# Mutating a minibinder against a bacterial SCP2 domain-containing protein

The target is a bacterial SCP2 domain-containing protein.

Target sequence: MSVVRDYFEKTLPANIEADPDKAASIGAVYQFNITGEDAGTWAVDFTADENWVTVGPNADAQCTVIVSGTDFADMISGKLPGPQAFMMGKLKIEGDMGLAMKLGNVLG

Starting binder sequence: SEEEEKFREAAELFFKMFEEAKEFFEELEELEDEEEKRRLRERARERLEELFEELREVLKDDEEKRERLEEFHRLLLEAIERA

Predicted starting complex, target first:
């Protein structure tokens, strides 16, 4: 079982459902390009009423996050803070950096 | 060592810059008046520039981290203009 896939397809939707006002406050569309182990592409649409997470790219994404599966797992477990991941070159952001910063309120 | 202390100082400054920028975007989102938004953007730009300059000095001998810092600063300025 992929830790990354389980996070996007089970954990994250459950967390959004538990606190929908927080998800609505983000109000944007993201794409996650996970590389290396457990590689894959997921889109997260916080503007939706349901089905917030989909498998595959979303051309409407305003912020794309690129990170390895191992590093992503370390980030969601709290072992690797996002700012440190960025400065170490482990995390790449394309698009709106302000939206990337809002993710900290929901991811984790 | 002196290098370890510099890395710790750089990490603390970068985290501070990150958190202050995040707070700026949260505050901006709550405002509706365009004049108030413009003033907040100006204050944020000035404050973040102060932190950026401190961090550039600490990282002056670390080319790789300096490049990451410049990339962060560029992306941040673009986001401020769009907000």

All structures here are computed, and every effect on binding is a judgement drawn from how a predicted interface was rated, with nothing measured.

## 1. R68N

The binder's R68, in helix 3, hydrogen-bonds to the backbone of target F86 and L91 and lies against F86, M87 and G89. With asparagine in its place, the design is predicted to bind more tightly and becomes the parent sequence for further mutations.

N68 touches target M87 and hydrogen-bonds to its backbone. Elsewhere, binder F7 reaches M87, L76 reaches M101, and K22 hydrogen-bonds to N105. A shorter side chain probably lets the binder settle better against the end of this target helix.

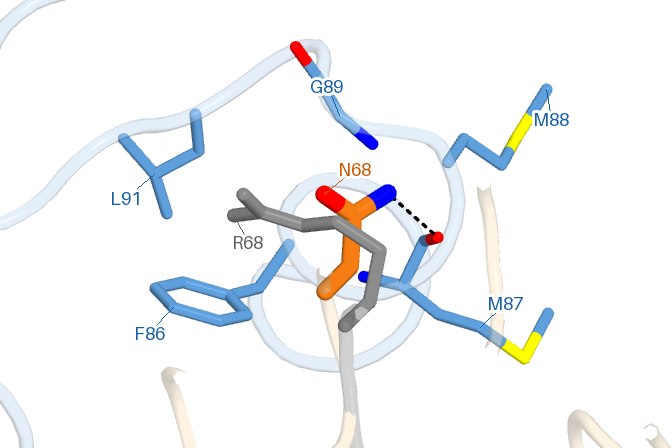
R68N beside target F86, M87, M88, G89 and L91, with the old side chain gray, the new one orange and the target's residues blue. Only one of the repeated predictions is pictured each time, with dashes for its possible hydrogen bonds; the text follows the consensus of the predictions, so the two can differ.

## 2. E63P/L76H

Both binder positions are in helix 3, where E63 has no lasting contact with the target and L76 rests against target M101. Predicted affinity decreases sharply, and the pair is discarded.

The binder cannot be placed with confidence. Proline may distort the helix, and histidine is a polar substitute at a greasy contact, but this design cannot separate the two effects.

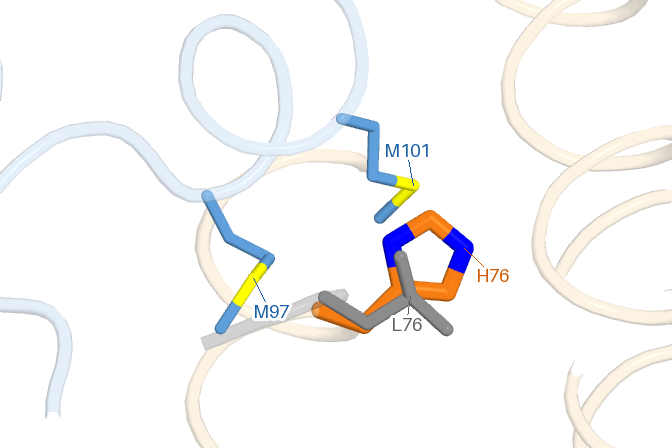
L76H with target M97 and M101.

## 3. K65D

The binder's K65, also in helix 3, leans on target M87. Aspartate here is predicted to diminish binding greatly, so the lysine stays.

No reliable complex emerges. Aspartate lacks the long aliphatic stem that lysine can lay against a methionine, and it is a poor helix former; either could matter.

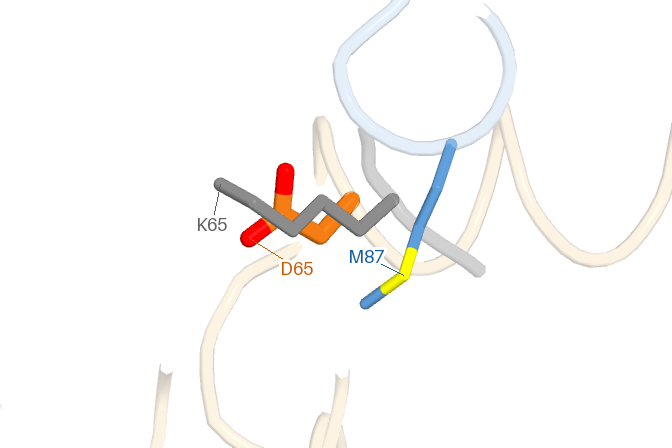
K65D next to target M87.

## 4. A10L

In the binder's helix 1, A10 only grazes target M87. The leucine design is predicted to bind much more weakly and is dropped.

L10 does make fuller contact with M87, but binder F7 loses target M88. My reading is that there is little spare room here, and the added bulk disturbs the neighbouring fit.

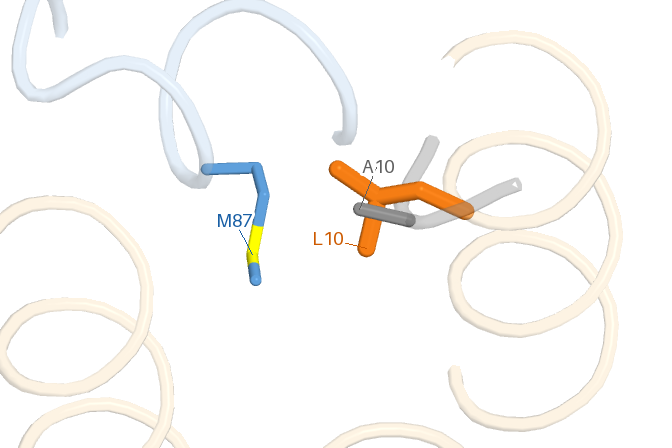
A10L next to target M87.

## 5. R56M

The binder's R56 sits in helix 2 and does not engage the target. Methionine leaves predicted affinity essentially unchanged, and the parent sequence stands.

M56 is equally uninvolved. Binder K22 trades target N105 for M101, L69 picks up M87, and F72 and L76 lose M101, apparently with little net effect.

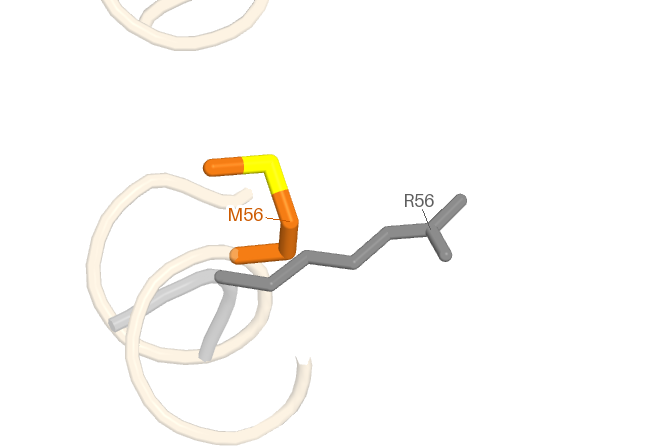
R56M, with no target residue close enough to draw.

## 6. E29Y

Binder E29, in helix 1, forms a salt bridge with target K102. Tyrosine is predicted to diminish binding and is not kept.

Y29 still lies against K102, but a neutral ring cannot pair with its positive charge. Packing seems an inadequate replacement for the salt bridge.

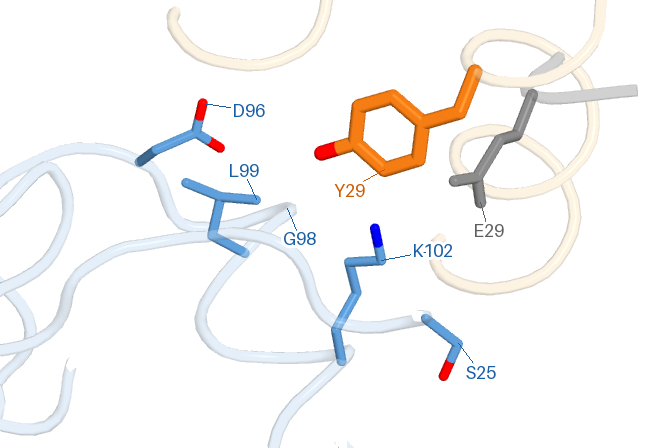
E29Y among target S25, D96, G98, L99 and K102.

## 7. E30G

The next binder residue, E30, has no regular partner on the target. With glycine, the design is predicted to bind about as well as the parent sequence, which is retained.

G30 makes no contact either. The hydrogen bond from binder K22 to target N105 disappears, again without evident cost, suggesting that it contributes little.

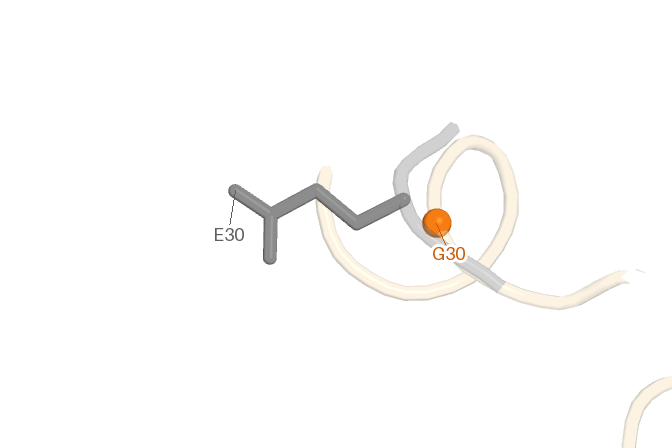
E30G, with no target residue within drawing range.

## 8. E49R

This mutation reverses the charge at binder E49, a helix 2 residue that stays clear of the target. Predicted affinity increases, and R49 joins N68 in the parent sequence.

R49 also stays clear, so the contacts do not explain the gain. An effect on the charge balance of this glutamate-rich binder is conceivable.

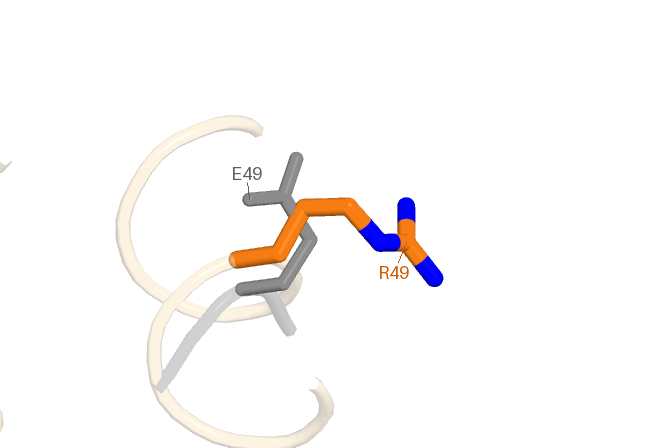
E49R, with no target residue near enough to show.

## 9. N68R

Binder N68 hydrogen-bonds to the backbone of target M87. Restoring the original arginine is predicted to diminish binding, so asparagine remains.

R68 recovers its hydrogen bonds to the F86 and L91 backbone, and binder F14 gains target P83. However, binder F7 comes away from Q84, M87 and M88. As design 1 suggested, the long side chain may make its own contacts at the expense of helix 1.

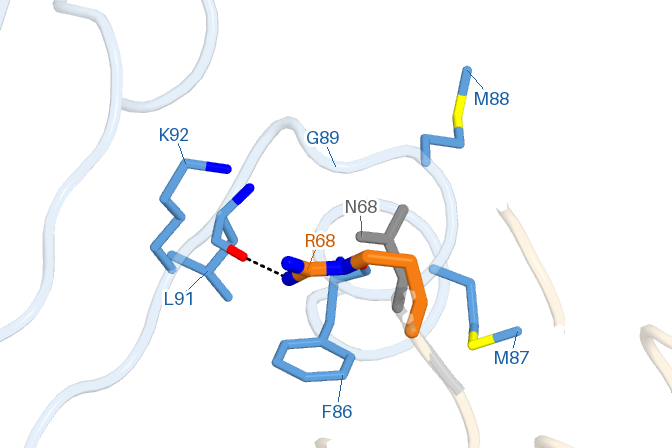
N68R with target F86, M87, M88, G89, L91 and K92.

## 10. F72G

From the binder's helix 3, F72 meets a hydrophobic cluster of target F86, M97 and M101. On replacing it with glycine, predicted affinity decreases steeply, and the mutation is rejected.

G72 scarcely reaches F86, and binder L76 loses M101, although F14 gains P83 and F86. Removing the ring probably leaves a hollow in the interface, and glycine may also loosen the helix.

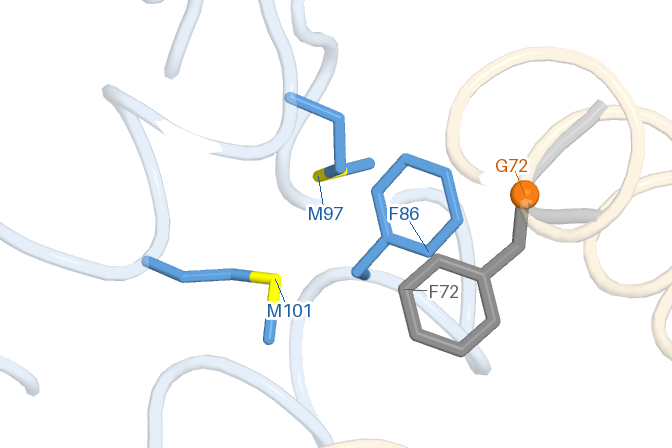
F72G facing target F86, M97 and M101.

## 11. L76K

One helical turn along, binder L76 contacts target M97 and M101. The lysine design is predicted to bind far more weakly, so leucine is kept.

There is no trustworthy docked arrangement. A charge is probably hard to accommodate beside these methionines or within the binder's own packing. The histidine in design 2 may have posed a similar problem.

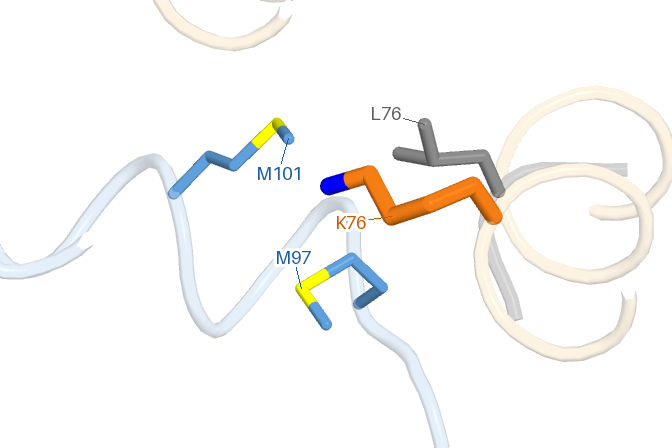
L76K with target M97 and M101, the variant superimposed on the earlier design's pose.

## 12. A10L

Binder A10 still just brushes target M87, and leucine is now tried with R49 present. It is again predicted to diminish binding severely and is set aside.

L10 presses against M87 and binder F14 gains P83, while L75 loses target F86. A different contact suffers this time, but both results are consistent with crowding at position 10.

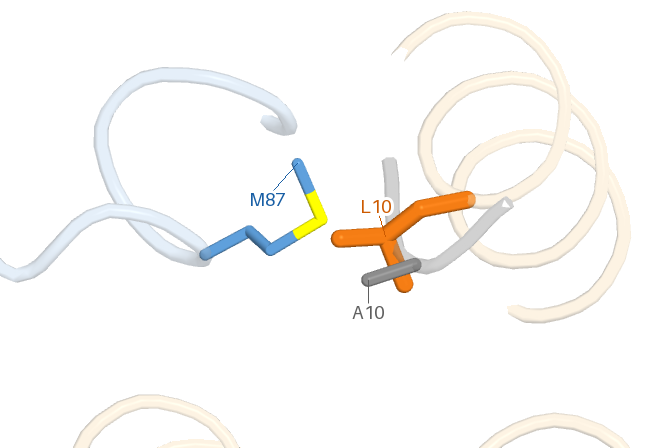
A10L alongside target M87.

## 13. F18E

Binder F18, in helix 1, spans target P83 and M101. Glutamate is predicted to boost binding, and this design becomes the parent sequence.

E18 touches the same residues, presumably through its methylenes. Binder F14 gains P83, K22 gains M101 and E71 gains F86, while F72 loses M101 and the salt bridge from E29 to target K102 breaks. A charge is an odd match for this nonpolar patch, so I suspect the benefit comes from reduced bulk around M101.

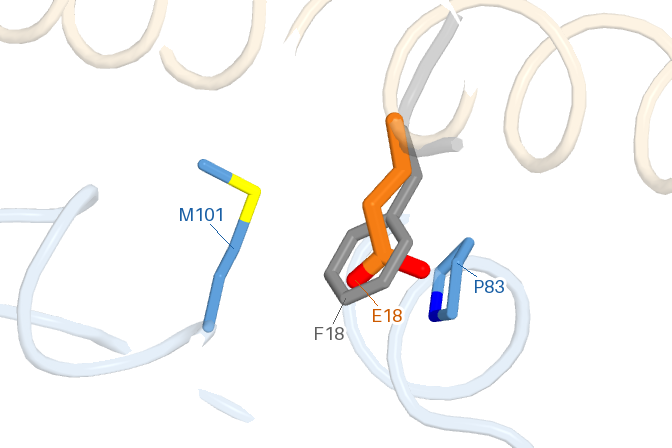
F18E with target P83 and M101.

## 14. E18F/N68Y

Binder E18 contacts target P83 and M101, while N68 touches M87 and hydrogen-bonds to its backbone. Together, the mutations are predicted to diminish binding drastically, and neither is adopted.

The binder's position becomes uncertain. Since this sequence differs from design 8 only by Y68, the tyrosine is the likely culprit, its ring perhaps too large for the site.

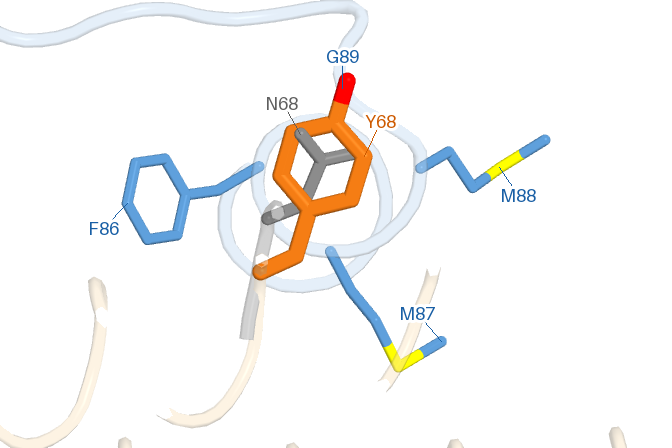
N68Y with target F86, M87, M88 and G89.

## 15. E18F/F25V

The same reversion at binder E18, beside target P83 and M101, now accompanies a mutation of F25, which lies against G98 and M101 from helix 1. This design is predicted to bind more tightly, and both mutations enter the parent sequence.

F18 contacts P83 and M101, and V25 keeps only M101. Binder A11 gains Q84 and the E29 salt bridge to K102 returns, while A21 and L76 lose M101. The only difference from design 8 is F25V, so valine appears beneficial when F18 is present. Perhaps rings at both 18 and 25 crowd M101, and shrinking either helps.

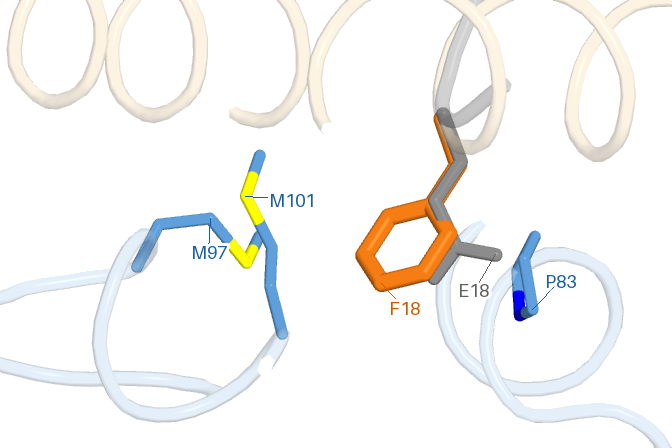
E18F with target P83, M97 and M101.

## 16. F7W/F18N

In the binder's helix 1, F7 covers target Q84, M87 and M88, and F18 meets P83 and M101. Predicted affinity decreases with this pair, leaving the parent sequence in place.

W7 and N18 keep those partners, but binder A11 loses Q84 and F15 loses P83. The larger indole may shift the helix, or asparagine may fill its site poorly; the two cannot be disentangled here.

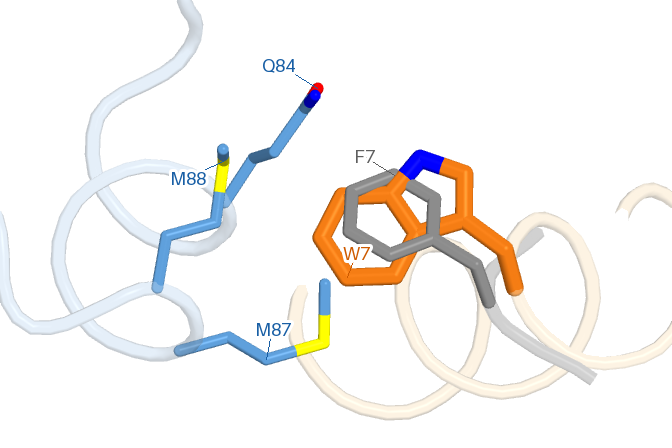
F7W against target Q84, M87 and M88.

## 17. F15L/K65E

Binder F15 rests on target P83, and K65 on M87. Predicted affinity holds about steady, and the pair is not carried forward.

L15 preserves the P83 contact, whereas E65 only skims M87. Negative charge alone therefore seems unlikely to explain design 3. Aspartate's shortness or poor helix propensity fits better, although the surrounding sequence also differs.

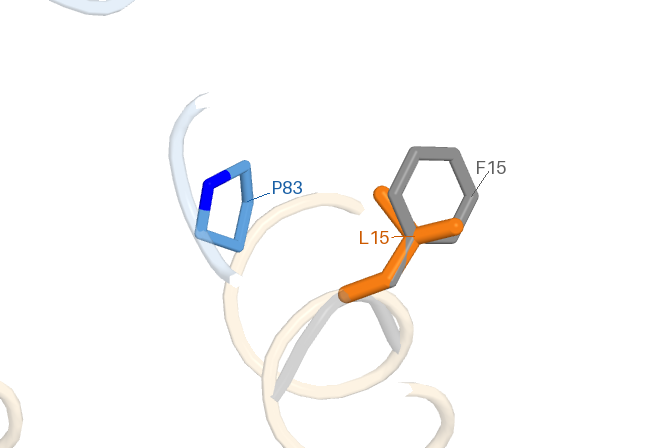
F15L next to target P83.

## 18. N68S

Binder N68 sits against target M87, hydrogen-bonded to its backbone. Serine is predicted to make little difference to binding, and the parent sequence keeps asparagine.

S68 touches both F86 and M87 and hydrogen-bonds to their backbone. Taken with arginine and tyrosine, this suggests that the site prefers a compact polar side chain.

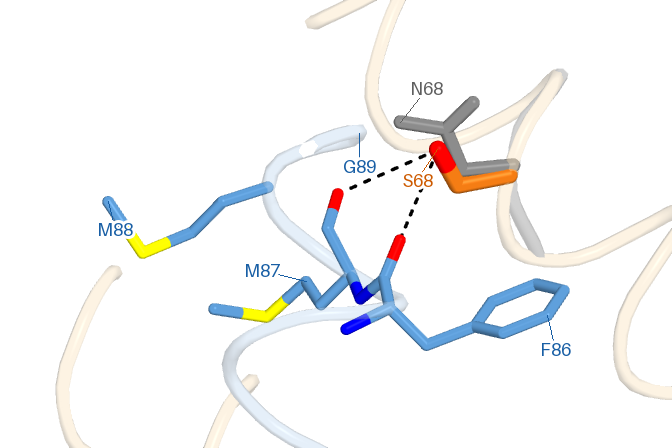
N68S with target F86, M87, M88 and G89.

## The resulting binder

The best overall is design 15, which carries F25V/E49R/R68N relative to the start. It is predicted to bind much more tightly than the starting binder, and its interface is modelled with confidence.

Final binder sequence: SEEEEKFREAAELFFKMFEEAKEFVEELEELEDEEEKRRLRERARERLRELFEELREVLKDDEEKRENLEEFHRLLLEAIERA

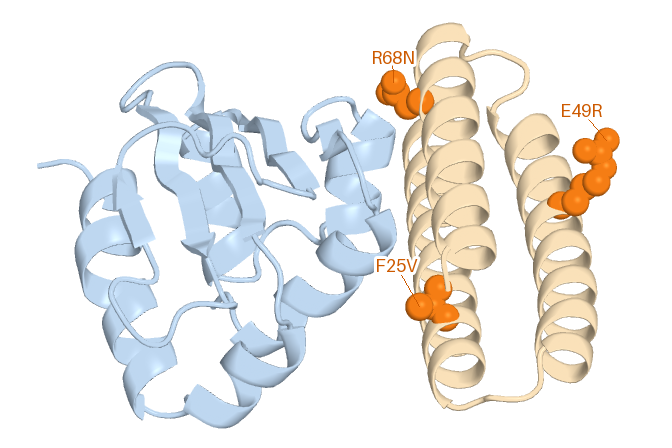
The whole final complex, with the target pale blue, the binder pale orange and the side chains that differ from the start as orange spheres.

## What this target wants from a binder

The predictions favor a largely hydrophobic face, formed by binder helices 1 and 3, over two target helices. Binder F7, A11, F14 and F15 cover target P83, Q84, M87 and M88, while F72, L75 and A79 cover F86 and M97. The ring at 72 and the leucine at 76 appear especially worth keeping, even though L76 has no direct contact in the final model. Leucine at 15 looks acceptable, though it was tried only with E65.

Size seems to matter as much as greasiness. Binder position 10 favors alanine over leucine, and position 68 favors asparagine or serine, which can hydrogen-bond to the target backbone at M87. Around target M101, F18 with the smaller V25 fares best.

Binder E29 and R82 supply salt bridges to target K102 and D96. The first appears helpful but dispensable, and the second was never tested. Away from the interface, R49 is favored for reasons the contacts do not reveal.

The predictions argue against bulky side chains at binder positions 10 and 68, aspartate at 65, glycine at 72, lysine at 76 and tyrosine at 29.